# Substitutions in a nanobody modelled against a DUF1851 protein

A phenylalanine in a helix near the target's C terminus sits among side chains from several parts of the nanobody. The target is a DUF1851 domain-containing protein from Microbacteriaceae, and the binder is a 123-residue VHH. Nothing here is measured in a lab: every structure and every effect on binding comes from a computed prediction.

Target sequence: MRMHMDDPKALVPGPAVDPATIDRYAGAIPDALLSVWREHGLATTASGFVRLVDPASLLDLVAETTERFGDSIPLFTTALGDIGVVKDGHIQILKYRHGRVSTVTNRPEWLFKIIGTTTGREDSRHLDWAPYPEAVERLGVPARDECFGFTPLLVLGGPETADALQVVKFREHVLLITQFAGPLP

Starting nanobody: QVQLVESGGGLVQAGGSLRLSCAASGSILKIYSTGWYRQAPGKERELVAAILADGKLYYADSVKGRFTISRDNAKNTVYLQMNSLKPEDTAVYYCNFIVVVEEDGEEVTRSYWGKGTPVTVSS

Computed backbone of the complex, before any changes:
Amino acid sequence: MRMHMDDPKALVPGPAVDPATIDRYAGAIPDALLSVWREHGLATTASGFVRLVDPASLLDLVAETTERFGDSIPLFTTALGDIGVVKDGHIQILKYRHGRVSTVTNRPEWLFKIIGTTTGREDSRHLDWAPYPEAVERLGVPARDECFGFTPLLVLGGPETADALQVVKFREHVLLITQFAGPLP
Amino acid sequence: QVQLVESGGGLVQAGGSLRLSCAASGSILKIYSTGWYRQAPGKERELVAAILADGKLYYADSVKGRFTISRDNAKNTVYLQMNSLKPEDTAVYYCNFIVVVEEDGEEVTRSYWGKGTPVTVSS
Repeated sequence: MRMHMDDPKALVPGPAVDPATIDRYAGAIPDALLSVWREHGLATTASGFVRLVDPASLLDLVAETTERFGDSIPLFTTALGDIGVVKDGHIQILKYRHGRVSTVTNRPEWLFKIIGTTTGREDSRHLDWAPYPEAVERLGVPARDECFGFTPLLVLGGPETADALQVVKFREHVLLITQFAGPLP
Repeated sequence: QVQLVESGGGLVQAGGSLRLSCAASGSILKIYSTGWYRQAPGKERELVAAILADGKLYYADSVKGRFTISRDNAKNTVYLQMNSLKPEDTAVYYCNFIVVVEEDGEEVTRSYWGKGTPVTVSS
């Protein structure tokens, strides 16, 4: 197992992104992300918390689970069940667990710089990753198609603590939250 | 800003019926889902019945065929018709609304709970 202790900027290479996908999204996603795709594929970073995705894999889910983001481009998931998107030059995060959408930055070239700061990982307006390190110690890093989900759901009154987290399938968990909470407004 | 008021609980003999009501008031932009939960002494709160965000109905196995959830959207009110009541149905019943509200200029999804209405089913 390869883990960068205390270096949340480390990019762990993932599946290669084919040239057709790079061509499709050139000009539509941040250049910094395209460079990571070319050099490291669908990398993970922030100690496995942030997982880059092929946008096509989540277009249907985002359209089904949001009121205003069906025309956005999904860029990453988090290990707490969030989806990061780009829309109109802004990086926003769909926080299904909290029932809200937050702006990470209006400077999309700063995405990886923000992830690499303590404030970027901890701030409730940014990644808000607080229960993740403790949950990883107990449960391990979730796979790319998994995340930690609160049980019971936060929207149903569950506690927001690492002890309440369990490993769940990412897509299924987002849909479960949406069954009760409806699409993100 | 959002307040829920339950009513309709009380003491009833086994085999009897009760109808619970829960009215939501306050600044609600949209109602996504509503439900009834119950908590018996010494037990965790459990979901009894819900109208989910897509309009589908859910019932716990222990109440299927005996309980019916319904909603009056004009009154922001959810109901639970409880028939063929058993002593095992004794609990405090809580209504839940999951709604869109405005907080600090943003639309957000929030969950609100009633204070609970006791139901006692005697043998």

Numbering runs sequentially along each chain, with no antibody scheme. The phenylalanine is target F180, and binder L47, L52 and I98 rest against it. The target chain continues through A181 into a terminal loop, G182 to P185. The binder's CDR3 also runs beside target G99 and R100 and reaches the loop at V155 and L156, while CDR1 meets target E67. Each mutant is compared with the working design, the best so far, which is initially the starting nanobody.

## 1. E107V

With E107V, the binder is predicted to bind about as well as before. The CDR3 glutamate lies against target P185, and valine keeps that contact. The proline ring apparently gains nothing from a more hydrophobic neighbor here, and E107 stays.

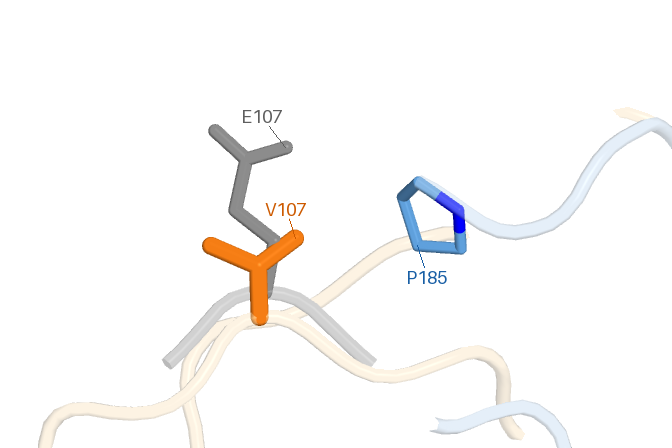
E107V beside target P185, with the old side chain in gray, the new one in orange and target residues in blue. The close-ups each come from a single predicted structure, whose polar contacts are dashed; some don't hold up in repeat predictions, and the text doesn't count them.

## 2. V100L

For V100L, the computed verdict is probably unfavorable. Both side chains touch target P185 from CDR3, so the differences lie in CDR1. Binder S33 gains contact with target F180, but K30 loses its salt bridge to target E67, and Y32 loses its hydrogen bonds to E67 and the P183 backbone. The longer leucine may shift how the loops sit, and it is not kept.

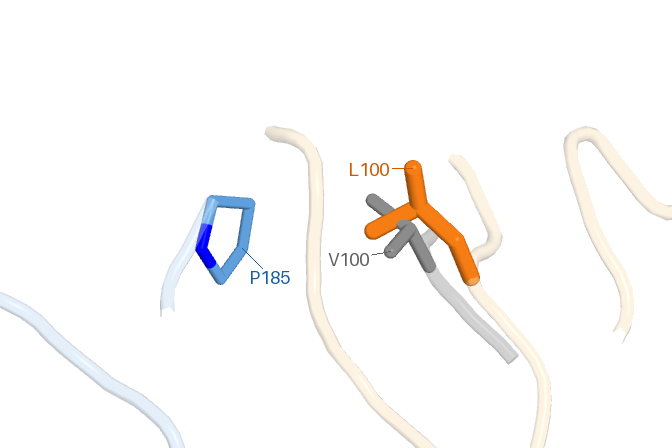
V100L with target P185.

## 3. T109S

According to the prediction, the T109S mutant binds worse than the working design. This CDR3 threonine pairs backbone to backbone with target G99, and its side chain nestles against G99 and A181. Serine keeps the G99 interactions but trades the packing against A181 for a hydrogen bond to its backbone. The lost methyl group seems to be worth more than the new polar contact, so threonine stays.

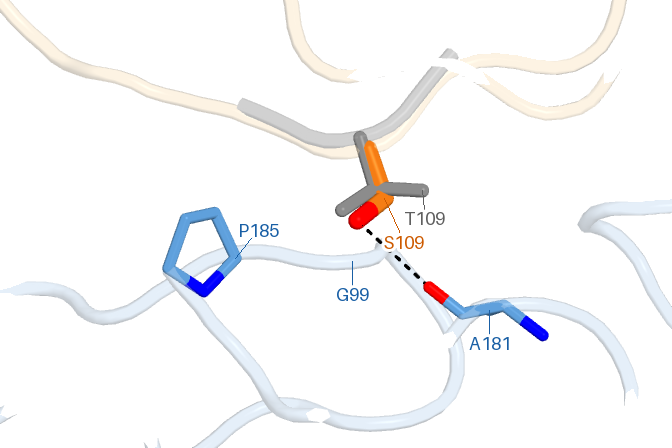
T109S among target G99, A181 and P185.

## 4. S33G

S33G leaves modelled binding essentially unchanged. The CDR1 serine hydrogen-bonds to the backbone of target F180, whereas glycine makes no lasting contact. Binder L47 and I98 also come away from F180, while L52 picks up target Q179. The serine's hydrogen bond appears dispensable, but removing it brings no benefit and S33 remains.

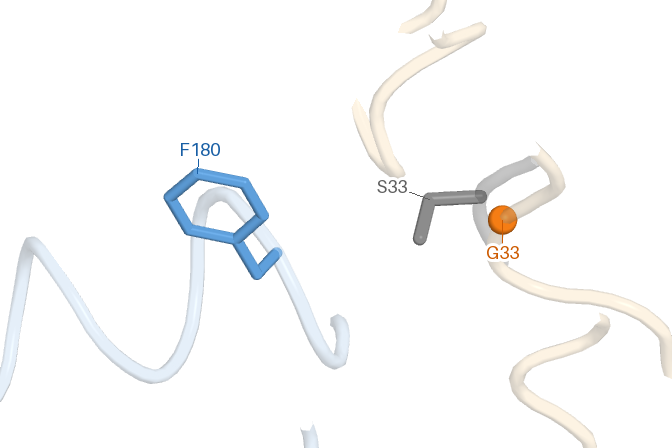
S33G next to target F180.

## 5. T109I

The T109I mutant is predicted to bind more tightly than the working design. Isoleucine preserves the backbone pairing with target G99 and the contacts with G99 and A181, and it extends to L184 and P185. Binder L52 also gains contact with target Q179. Isoleucine branches at the β-carbon as threonine does, but replaces the hydroxyl with hydrocarbon, which plausibly suits this nonpolar recess. T109I enters the working design.

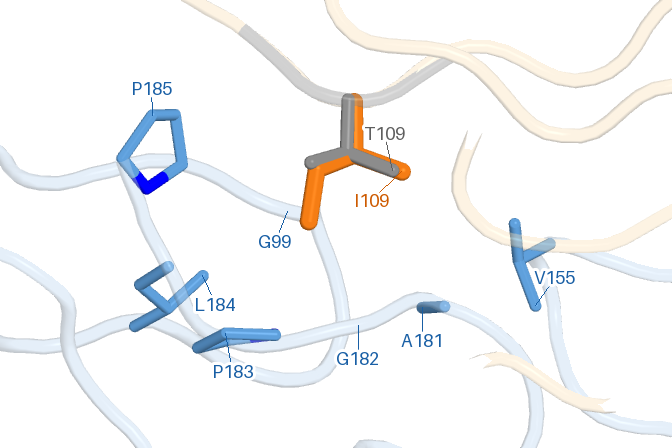
T109I with target G99, V155 and A181 through P185.

## 6. Y32R

Y32R is computed to stabilize the complex. The CDR1 tyrosine lies along target A181, G182 and P183 and hydrogen-bonds to E67 and the P183 backbone. Arginine covers the same stretch, keeps the P183 bond, forms a salt bridge with E67 and adds a hydrogen bond to the A181 backbone.

Elsewhere, binder S33 settles against target F180 and R110 bonds to the H98 backbone, while L52 leaves Q179 and binder E107 ends up near the like-charged E67. A closer polar fit to the end of the helix may explain the gain, though this mutant cannot separate the contributions. The working design now carries Y32R and T109I.

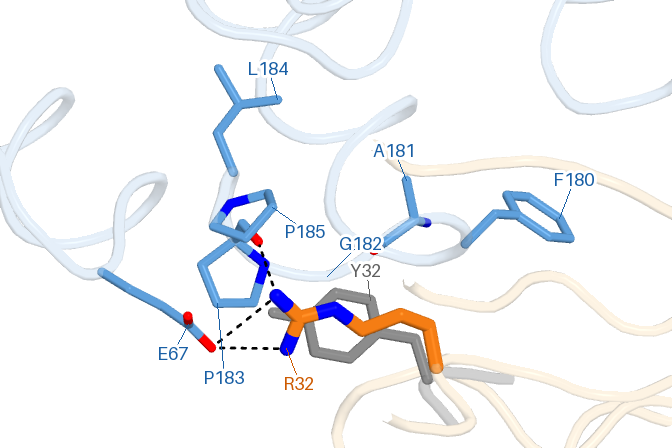
Y32R with target E67 and F180 through P185.

## 7. S111D

With S111D, predicted binding ends up about where it was. The CDR3 serine touches target V155 and hydrogen-bonds to its backbone. Aspartate touches V155 and L156 and bonds to the G157 backbone instead. Binder I98 shifts from V155 to L156, and R110 loses its bond to target H98. One short polar side chain seems able to stand in for another along this loop, and S111 is retained.

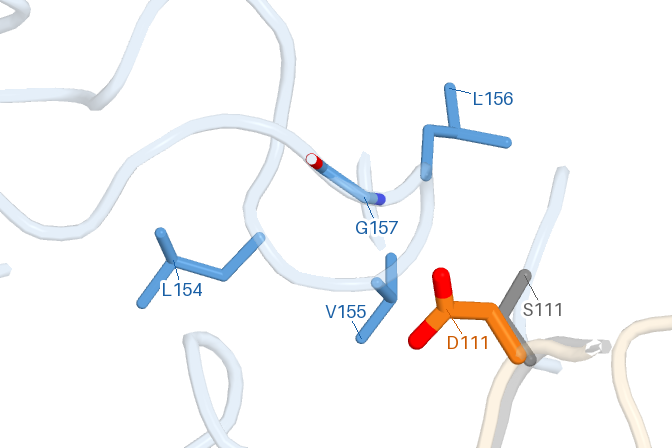
S111D beside target L154 through G157.

## 8. I109L

The modelled verdict on I109L is unfavorable. Leucine keeps the backbone pairing and touches the same target residues as isoleucine: G99, A181, L184 and P185. Binder S33 loses its packing with F180 and R110 its bond to H98, while L52 gains Q179 and W113 bonds to the L156 backbone.

The two side chains are isomers, so shape is the likely cause. Branching at the β-carbon favors an extended backbone and puts bulk close to the main chain, and leucine branches one carbon farther out. I109 stays.

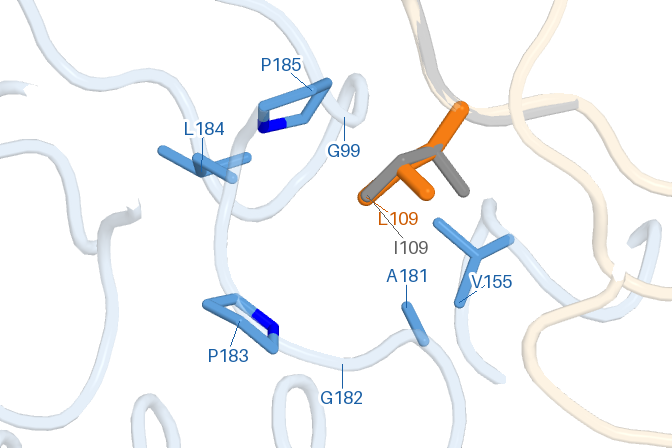
I109L with target G99, V155 and A181 through P185.

## 9. I109M

The prediction has I109M binding far worse than the working design. Methionine also reaches all of isoleucine's target partners, but its surroundings change. Binder R32 loses its hydrogen bond to the A181 backbone, and S33 and I98 stop packing against F180. New contacts from L52 to Q179 and from A53 to A181 evidently do not compensate. A long, flexible, unbranched side chain may seat CDR3 poorly against the helix, and the substitution is dropped.

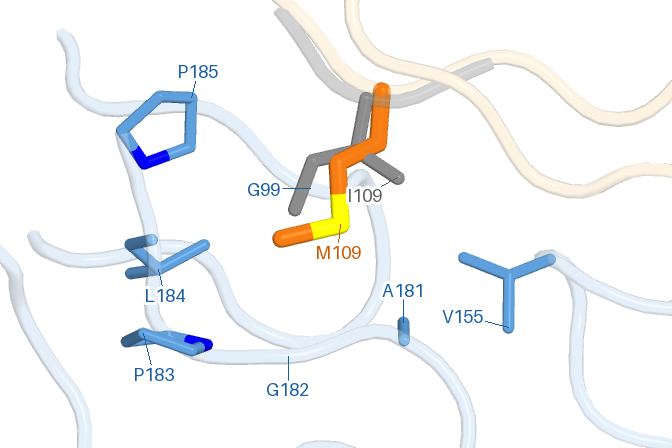
I109M with target G99, V155 and A181 through P185.

## 10. I98F

After I98F, computed binding holds steady. This CDR3 isoleucine bridges target V155, F180 and A181, and phenylalanine adds L156 to that set. Binder R32 and W113 gain hydrogen bonds to the backbones of target G182 and L156, respectively, while S111 stops packing against V155. The hydrophobic patch appears to have room for a ring without rewarding it, so I98 remains.

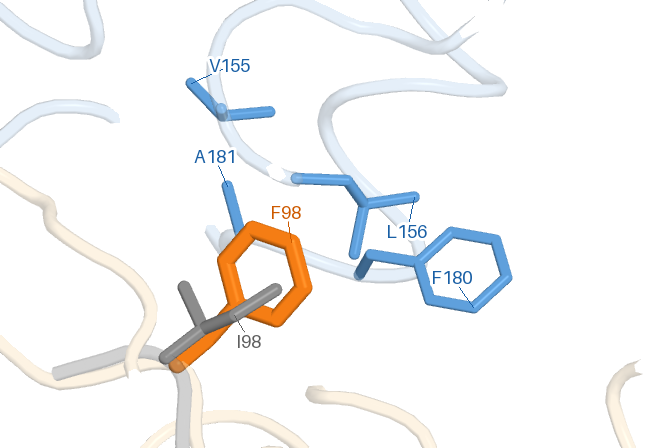
I98F among target V155, L156, F180 and A181.

## 11. S33V

The S33V mutant is expected to bind much more weakly than the working design. Serine now both touches target F180 and hydrogen-bonds to its backbone, while valine only grazes it. Binder L47 loses F180, A53 loses its backbone pairing with target Q179, and I109 loses L184. Since glycine gave up the serine's hydrogen bond at no evident cost, the likelier problem is branched bulk holding the helix away. S33 is kept.

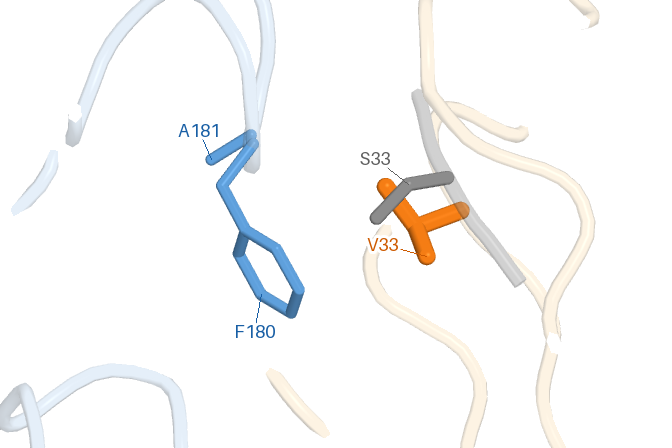
S33V beside target F180 and A181.

## 12. S33I

S33I is predicted to be strongly destabilizing. Isoleucine does make contact with target F180, but it lacks the hydrogen bond, and binder L47 and L52 both lose the ring. The pairing of A53 with target Q179 disappears again, and a salt bridge from binder E103 to target R100 does not make up for it. As with valine, crowding is the probable cause, and serine stays.

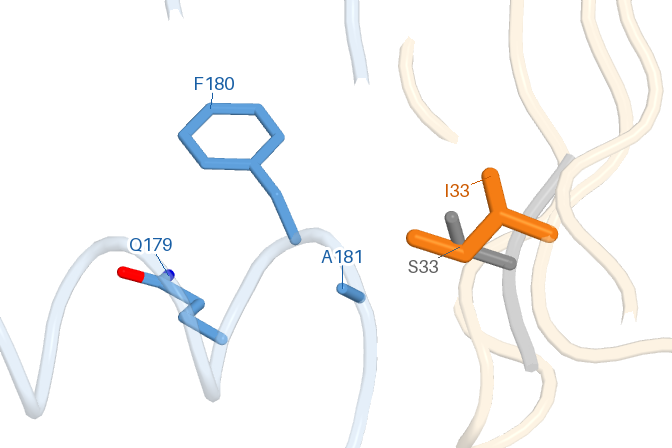
S33I beside target Q179, F180 and A181.

## 13. E107G

With E107G, the binder is modelled as binding about as well as before. Glycine removes the negative charge near target E67 and keeps only a marginal contact with P185, while binder E103 forms a salt bridge with target R100. Any relief from repulsion may be offset by lost packing, or both may be minor. The working design is unchanged.

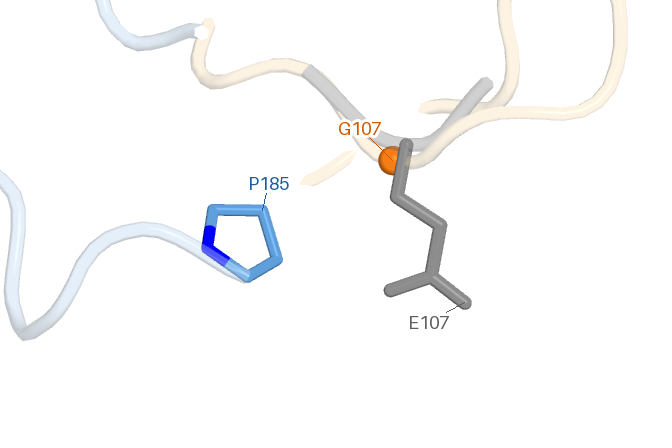
E107G next to target P185.

## 14. I109V

For I109V, the predicted verdict is neutral. Valine keeps the backbone pairing with target G99 and the contacts with G99, A181 and P185. It falls short of L184, and binder I98 loses A181. Valine matches isoleucine where leucine and methionine do not, which suggests that a nonpolar, β-branched shape matters more than reaching L184. I109 is carried on.

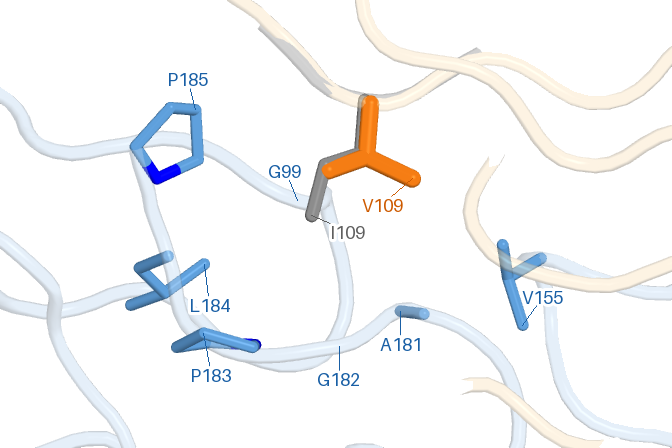
I109V with target G99, V155 and A181 through P185.

## 15. R32N

According to the prediction, the R32N mutant binds much like the working design. Asparagine gives up the salt bridge with target E67 and all contact with P183, and binder E107 no longer sits close to E67. It still touches A181 and G182 and hydrogen-bonds to the A181 backbone. Arginine and asparagine share that bond and tyrosine lacks it, so it may explain the earlier gain better than the salt bridge does. R32 stays.

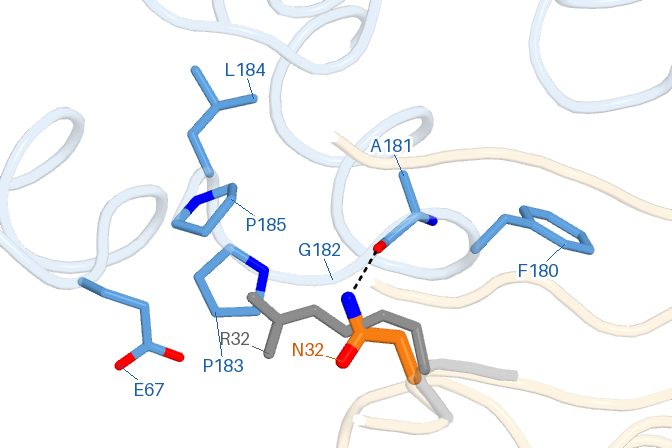
R32N with target E67 and F180 through P185.

## 16. E107F

E107F makes no clear difference to computed binding. Phenylalanine lies against target P185 as glutamate does, without placing a charge near E67, and binder R110 loses its bond to the H98 backbone. Valine, glycine and phenylalanine all fare about as well as glutamate, so this position seems to contribute little. E107 remains.

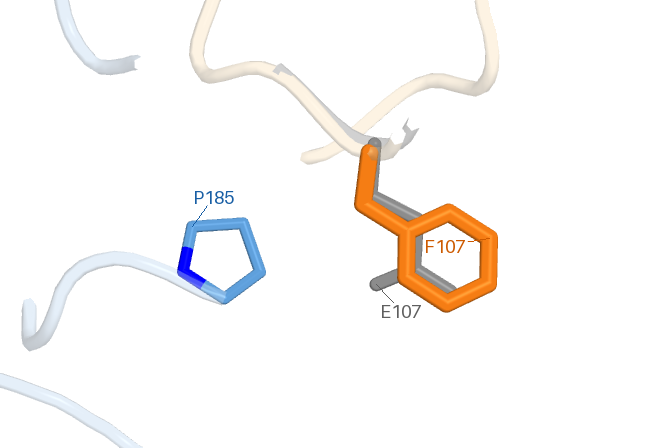
E107F next to target P185.

## 17. S111R

The S111R mutant is predicted to bind less tightly than the working design. Arginine spreads over target V155, L156 and G157 but makes no hydrogen bond to their backbone, unlike serine or aspartate. Binder W113 loses L156, L47 loses F180 and R110 loses its bond to H98, while L52 gains Q179. The long, charged side chain probably disturbs the packing around this largely nonpolar loop, and it is not kept.

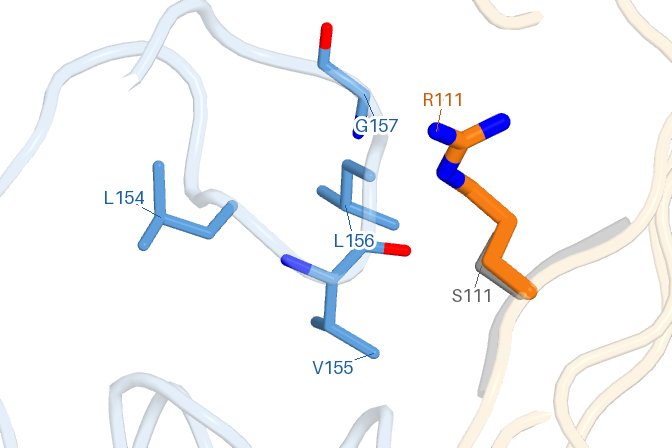
S111R beside target L154 through G157.

## 18. E106S

E106S is neutral for modelled binding. In the working design, this CDR3 glutamate forms a salt bridge with target R100, whereas serine has no persistent target contact. The ion pair appears to add little, as is common when charges can be satisfied by water instead. E106 is retained.

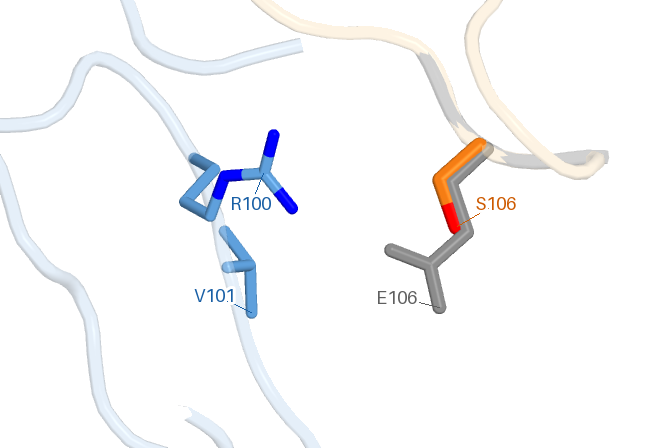
E106S with target R100 and V101.

## The resulting design

The best design overall carries T109I and Y32R. It is predicted to bind far better than the starting nanobody, and its interface is modelled with confidence.

Final sequence: QVQLVESGGGLVQAGGSLRLSCAASGSILKIRSTGWYRQAPGKERELVAAILADGKLYYADSVKGRFTISRDNAKNTVYLQMNSLKPEDTAVYYCNFIVVVEEDGEEVIRSYWGKGTPVTVSS

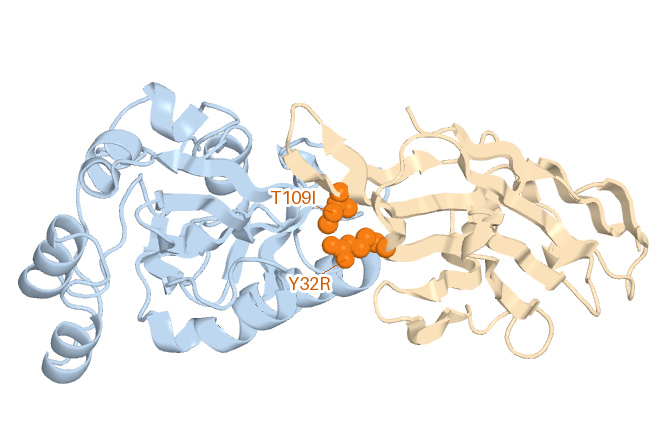
The whole final complex, with the target in pale blue, the binder in pale orange and the side chains changed by Y32R and T109I as orange spheres.

## What this target wants from a binder

The predictions favor a close fit around target F180 and A181 and the terminal loop that follows. Binder L47, L52 and I98 supply hydrophobic contacts to F180, with phenylalanine also tolerated at 98. Backbone pairings from binder A53 to target Q179 and from binder 109 to target G99 flank this core.

At binder 109, they favor a nonpolar, β-branched side chain, either isoleucine or valine. Threonine does less well and serine worse still, while leucine and especially methionine are best avoided. At 32, they favor a side chain that can hydrogen-bond to the target A181 backbone, as arginine and asparagine do. Position 33 should stay as small as serine or glycine, because valine and isoleucine bring large predicted losses.

Position 111 suits a short polar residue that bonds to the backbone of the target's V155 to G157 loop, and arginine is disfavored there. Valine is probably preferable to leucine at 100. Positions 106 and 107 tolerate the substitutions tried, and the salt bridges to target E67 and R100 each appear dispensable. Across this site, the predictions favor side chains shaped to leave the packing around F180 intact over those that simply touch more of the target.